# Mutants of a nanobody modelled against HigA

The target is killer suppression protein HigA from the FCB group, or possibly one domain of it.

Target sequence: MKITYKNKKLEKSLTDDKELIKTYGELAKKIKQRVKELTEADSLLVISQLPALRLHPYKGNRIGEWSIDIKENWRIIFEIAQDPIPKQDGGGVNLLLITAIEVVSVEDPH

Starting nanobody, numbered sequentially along the chain: QVQLQESGGGLVQAGGSLRLSCAASGSVSNIKFMGWYRQAPGKQREFVAISSSTMTVYAGSVKGRFTISRDNAKNTVYLQMNSLEPEDTAVYYCNVVWEDRQYWGQGTQVTVSA

All structures, and all verdicts on whether a mutation strengthens, weakens or maintains binding, come from computation rather than measurement.

## I50L and Y58F

The CDR2 pair I50L and Y58F is computed to be favorable. Leucine rests against the target's helical L96, as isoleucine did, and residue 58 only grazes target Q49 with or without its hydroxyl. Moving the branch point of side chain 50 may improve its hydrophobic fit, but neither mutation is isolated. Both are carried forward in the parent, the best design so far.

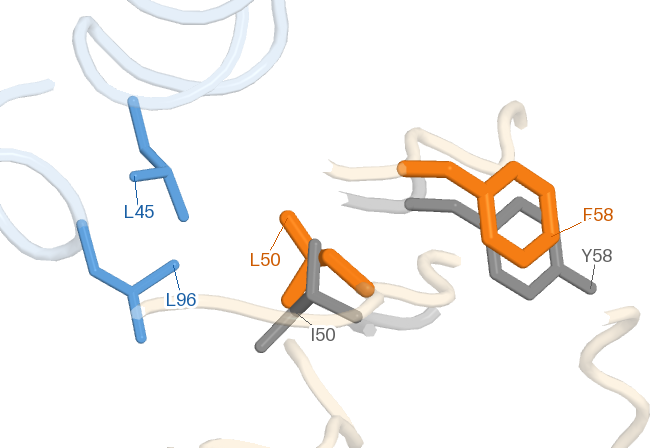
I50L and Y58F near target L45 and L96, with old side chains in gray, new ones in orange and target residues in blue. Only one of the repeated predictions is pictured each time, with dashes for its possible hydrogen bonds; the text counts only contacts that most of the models share.

## L50I and D100K

Combining L50I with D100K in CDR3 is predicted to be strongly deleterious. In the parent, L50 meets target L96 and D100 brushes target L97, whereas the mutant cannot be placed reliably. The starting nanobody formed an interface with I50, so suspicion falls on the charge reversal, though it is not tested alone.

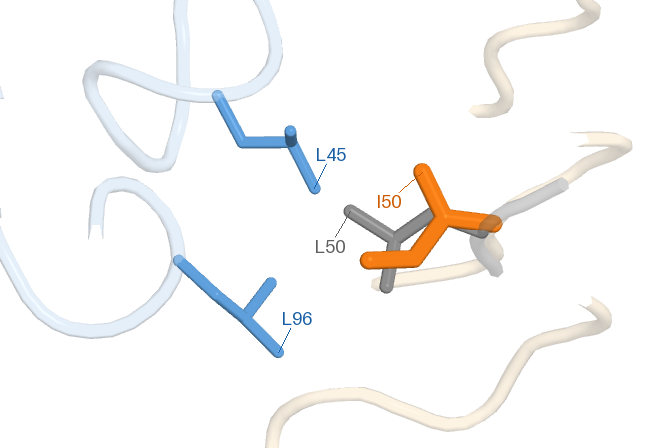
L50I beside target L45 and L96.

## S52T and A59H

The mutant bearing S52T and A59H, both in CDR2, is superior by the score and becomes the parent. Threonine preserves serine's hydrogen bond to D42, in a target loop, and also nestles against that residue, plausibly through its extra methyl group. Residue 59 only skims target Q49 before and after. The added packing is a possible explanation, but H59 may also contribute.

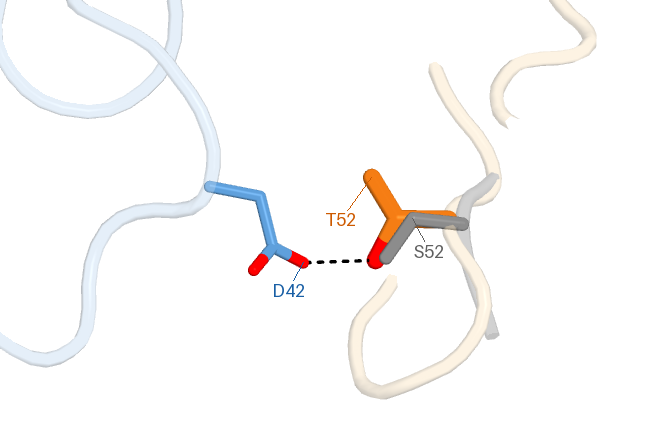
S52T with target D42.

## F33G and F58L

F33G in CDR1, together with F58L, is computed to be highly unfavorable. The parent's F33 ring spans target D42, S43 and L96, while F58 lies at the margin near target Q49. Neither replacement keeps a consistent contact, and the nanobody shifts. Its Y37 now hydrogen-bonds to target D42 and touches L96, and its F47 reaches target V46, but L50 and T52 lose their partners. Removing the ring at 33 probably deprives the original arrangement of a support, although F58L may share the cost.

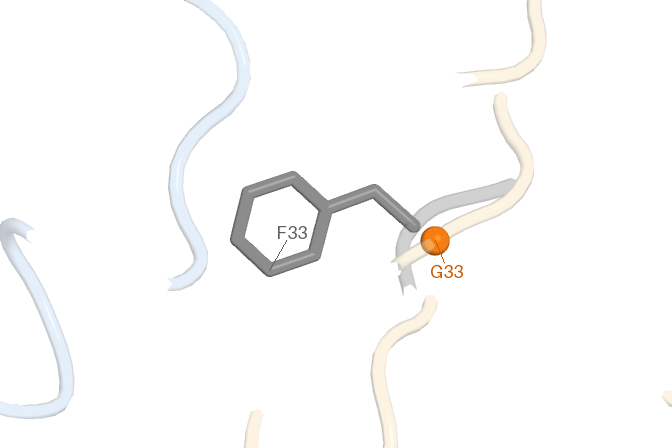
F33G, with the old binder superimposed on the new pose.

## V97L and Q102F

With V97L and Q102F in CDR3, the mutant is far inferior by the score. Both original residues lie against the target's L96 and L97, and Q102 also hydrogen-bonds to N94 in a target loop. No dependable binding mode emerges for the mutant. Phenylalanine cannot supply that hydrogen bond, and leucine may crowd a space suited to valine; either could be responsible.

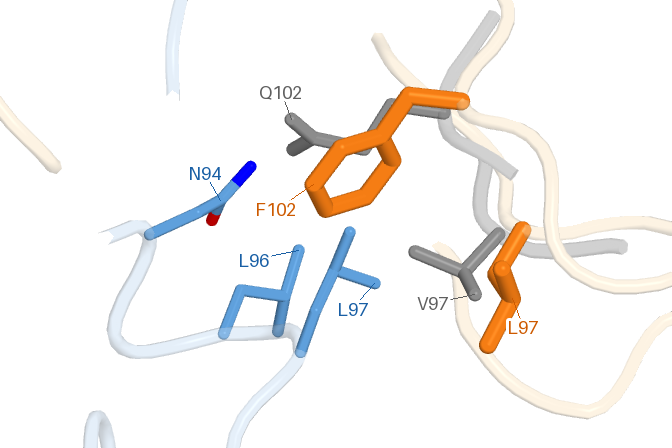
Q102F and V97L near target N94, L96 and L97, with the mutant overlaid on the parent's pose.

## V97E

V97E alone is predicted to be severely deleterious. The valine sits against target L96 and L97, and with glutamate the model finds no convincing placement. A carboxylate pressed against two leucines would give up water without gaining a polar partner, which suggests that this site needs a nonpolar side chain.

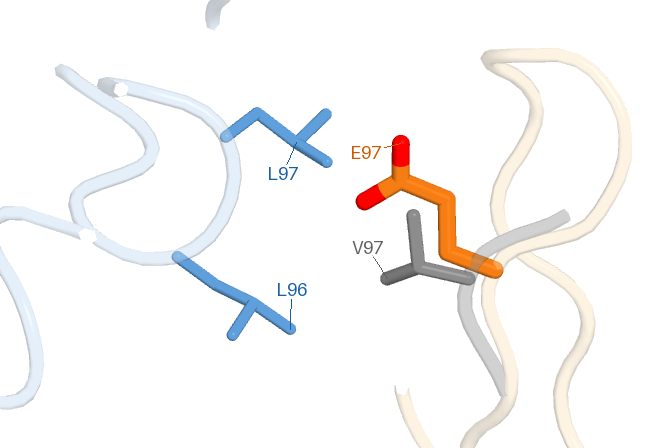
V97E near target L96 and L97, with the mutant set onto the parent's pose.

## T54L

The CDR2 mutation T54L is computed to be very unfavorable. Threonine hydrogen-bonds to target D42, whereas leucine merely leans against it. Contact alone appears insufficient here, probably because the aspartate loses a hydrogen-bond donor and gains a hydrocarbon neighbor.

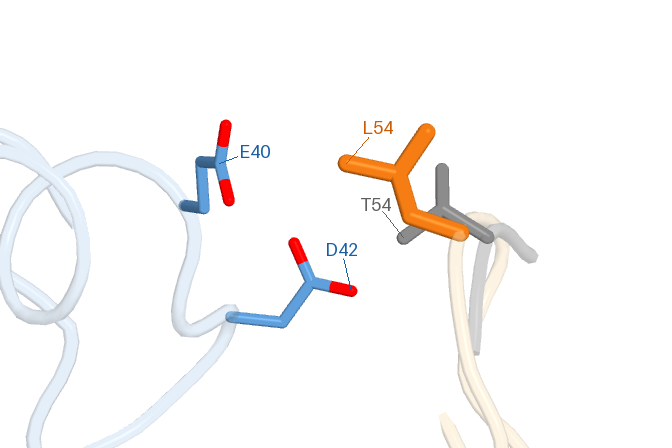
T54L beside target E40 and D42.

## M55R and V97F

Pairing M55R in CDR2 with V97F gives a mutant that is greatly inferior by the score. In the parent, M55 lies across target D42 and the helical V46, and V97 meets the target's two leucines. The mutant's position is too uncertain to assign contacts. Arginine might pair with the aspartate but would suit the valine poorly, and phenylalanine may be too bulky at 97. Their effects cannot be separated.

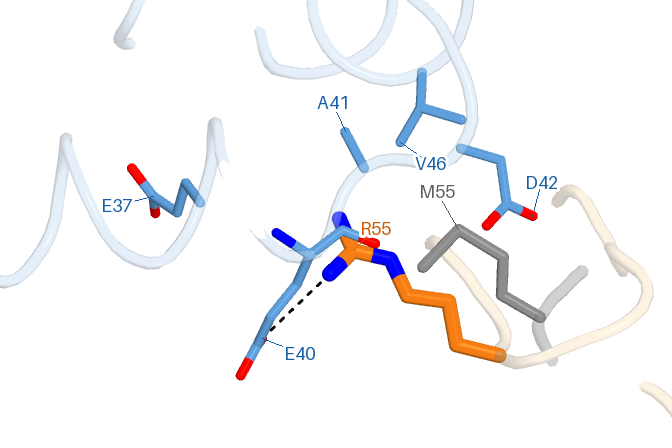
M55R amid target E37, E40, A41, D42 and V46.

## H59A and D100N

H59A with D100N is predicted to be deleterious. Residue 59 stays in glancing contact with target Q49, as does residue 100 with target L97, so the contacts do not explain the decline. The mutant gives up both the histidine gained earlier and a negative charge in CDR3, and either could matter.

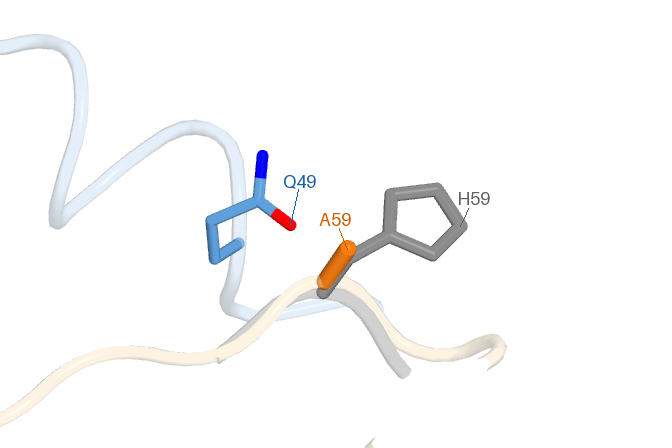
H59A next to target Q49.

## F33V

On its own, F33V is computed to be strongly unfavorable. The phenylalanine's contacts with target D42, S43 and L96 give way to a complex that cannot be modelled with confidence. Valine is also hydrophobic, so the result suggests that the size and flat face of the ring are needed to bridge the target's loop and helix.

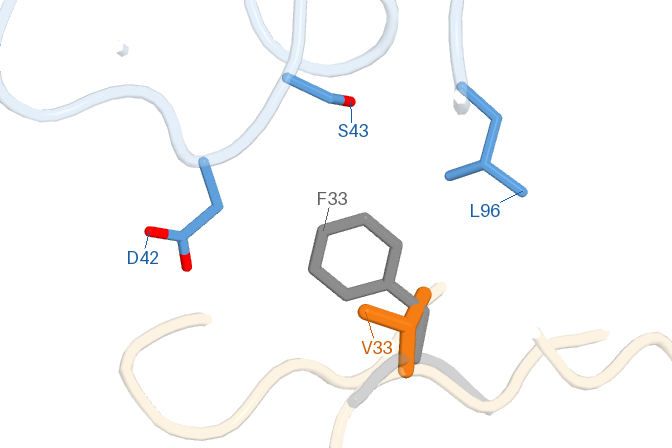
F33V near target D42, S43 and L96, with the mutant superimposed on the parent's pose.

## N95D

The CDR3 mutation N95D is predicted to be beneficial, and this mutant becomes the parent. Asparagine and aspartate both make only marginal contact with target L96, and the nanobody's Q102 no longer rests against target L97. These contacts do not account for the gain. Since the two side chains are similar in shape, an effect of charge or of CDR3 conformation is conceivable.

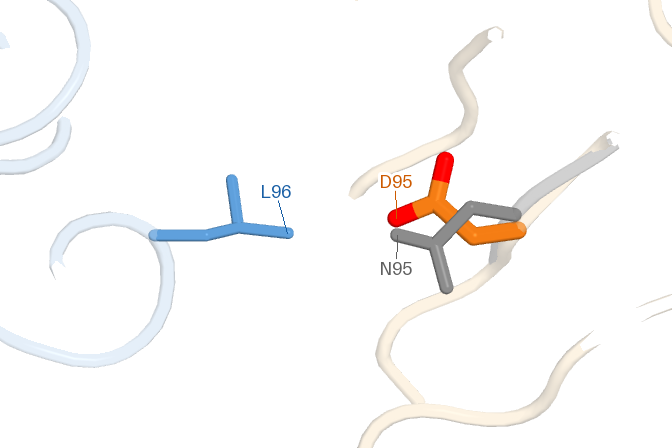
N95D beside target L96.

## T54K

T54K is predicted to be neutral, and the parent keeps T54. In place of threonine's hydrogen bond to target D42, lysine lies along the aspartate and forms a salt bridge with it. Taken with T54L, this suggests that position 54 needs a polar partner for the carboxylate, and that a hydroxyl and an ammonium group serve about equally well.

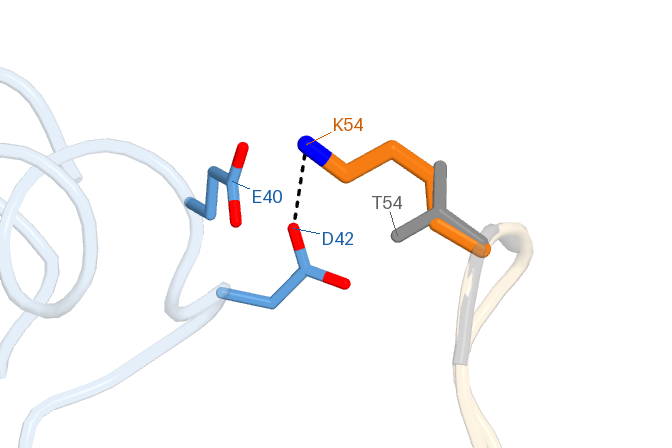
T54K with target E40 and D42.

## L50T

The L50T mutant is far inferior by the score. Leucine reaches target L96, but the shorter, more polar threonine loses that contact and only brushes target L45. The nanobody's M55 also parts from target D42. Underfilling this hydrophobic site seems to loosen the neighboring part of CDR2.

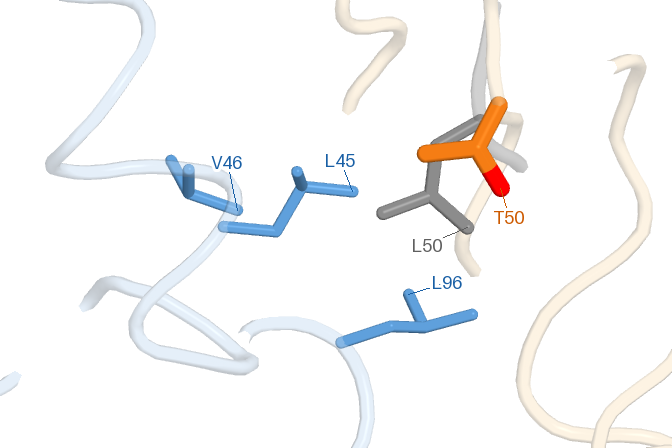
L50T among target L45, V46 and L96.

## F33N and D100H

Together, F33N and D100H are computed to be highly unfavorable. Where phenylalanine covered target D42, S43 and L96, asparagine retains only a faint contact with L96. Residue 100 remains at the fringe, near target L97. The lost ring is the likelier cause given F33V, although D100H may add to the penalty.

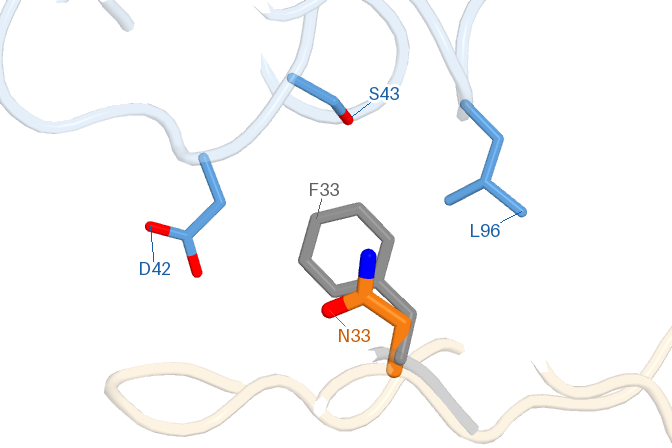
F33N near target D42, S43 and L96.

## L50Y and F58L

L50Y combined with F58L is predicted to be strongly deleterious. Tyrosine still meets target L96, and residue 58 still grazes target Q49, but the nanobody's T54 loses its hydrogen bond to target D42. A large ring at 50 may push CDR2 out of position, though a contribution from F58L cannot be excluded.

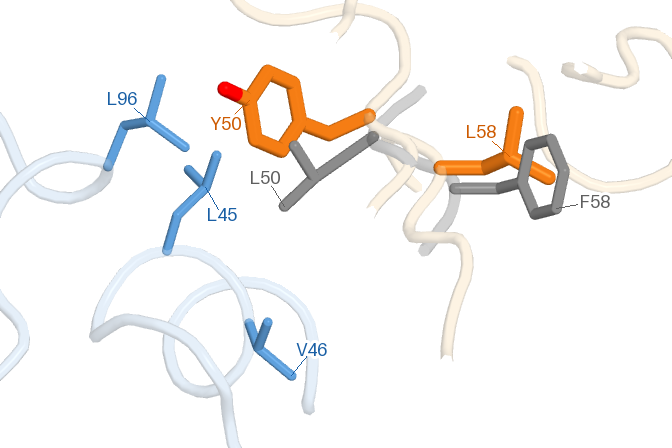
L50Y and F58L with target L45, V46 and L96.

## V57I and V97Y

The mutant carrying V57I in CDR2 and V97Y is greatly inferior by the score. The parent's V57 fits against V46 and Q49 of a target helix, and its V97 against target L96 and L97. With both valines enlarged, no trustworthy arrangement is found. Tyrosine is the more drastic change, and every mutant replacing V97 has fared badly, so the tolerance for isoleucine at 57 remains unknown.

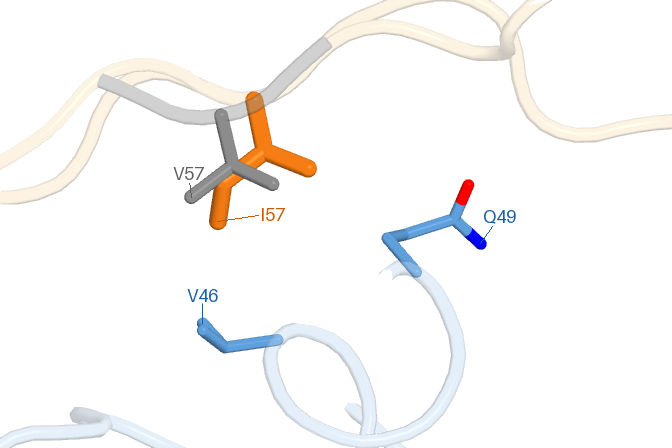
V57I beside target V46 and Q49.

## T52N and F58Y

T52N with F58Y is computed to be very unfavorable. Asparagine still hydrogen-bonds to target D42 but lacks threonine's packing against it, and residue 58 stays peripheral to target Q49. The nanobody also loses the T54 hydrogen bond and the M55 contact with that aspartate. The longer amide may disturb how CDR2 gathers around it, although the restored tyrosine could play a part.

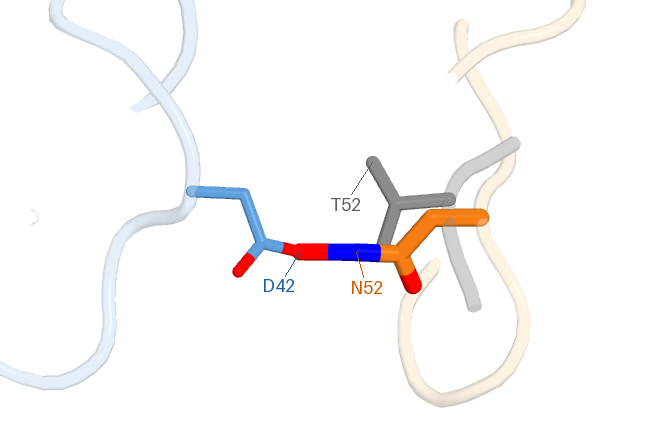
T52N with target D42.

## L50D

L50D is predicted to be severely deleterious. Replacing the leucine that rests against target L96 leaves the nanobody without a well-defined placement. As with threonine, a short polar side chain appears unable to serve this hydrophobic site, and burying a charge would add a further cost.

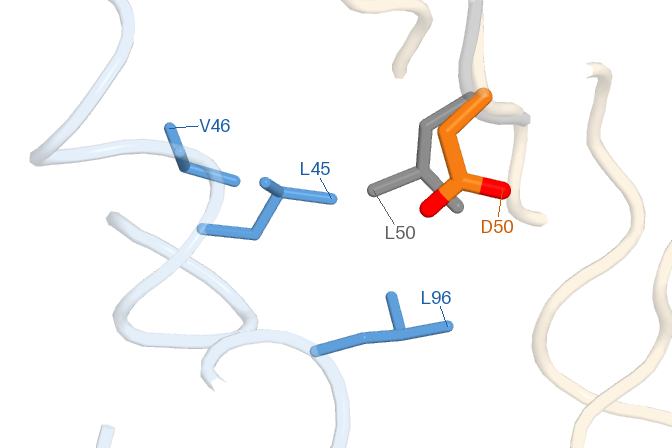
L50D near target L45, V46 and L96, with the mutant overlaid on the parent's pose.

## The final design

The best design overall carries I50L, S52T, Y58F, A59H and N95D. It is far superior to the starting nanobody by the score, and its interface is predicted with confidence.

Final sequence: QVQLQESGGGLVQAGGSLRLSCAASGSVSNIKFMGWYRQAPGKQREFVALSTSTMTVFHGSVKGRFTISRDNAKNTVYLQMNSLEPEDTAVYYCDVVWEDRQYWGQGTQVTVSA

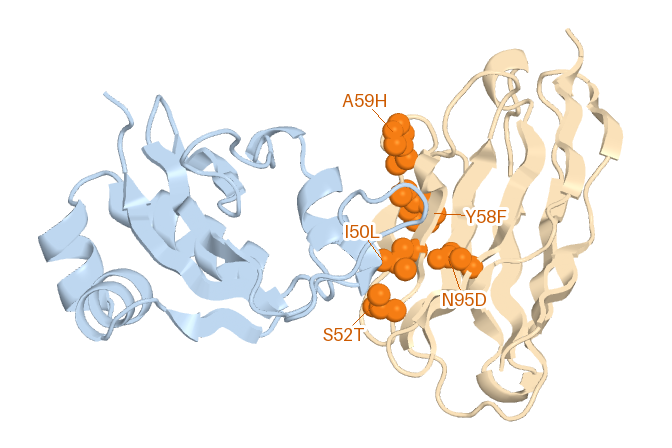
The whole final complex, with the target in pale blue, the nanobody in pale orange and the side chains that differ from the start as orange spheres.

## What the target wants from a binder

The predictions favor closely fitted hydrophobic side chains around the target's L96 and L97. On the nanobody, these are an aromatic ring at 33 that also reaches target D42 and S43, leucine at 50, and a compact valine at 97. Nanobody Q102 adds a hydrogen bond to target N94, though its value is not isolated.

Around target D42, the predictions favor polar partners: threonine at nanobody position 52, which both bonds and packs, and threonine or lysine at 54. The nanobody's M55, V57 and framework F47 together cover the target helix bearing L45, V46 and Q49. None of these three is mutated alone, so their support comes mainly from the modelled structure. At the edge of the interface, D95 is favored for reasons the contacts leave open, while F58, H59 and D100 are supported only by paired mutations.

The changes to avoid, according to these predictions, are shrinking F33, placing a short polar or acidic residue at 50, putting a negative charge at 97, and offering target D42 only hydrocarbon at 54. Larger side chains at 50 and 97 also look risky, although they appear only alongside other mutations.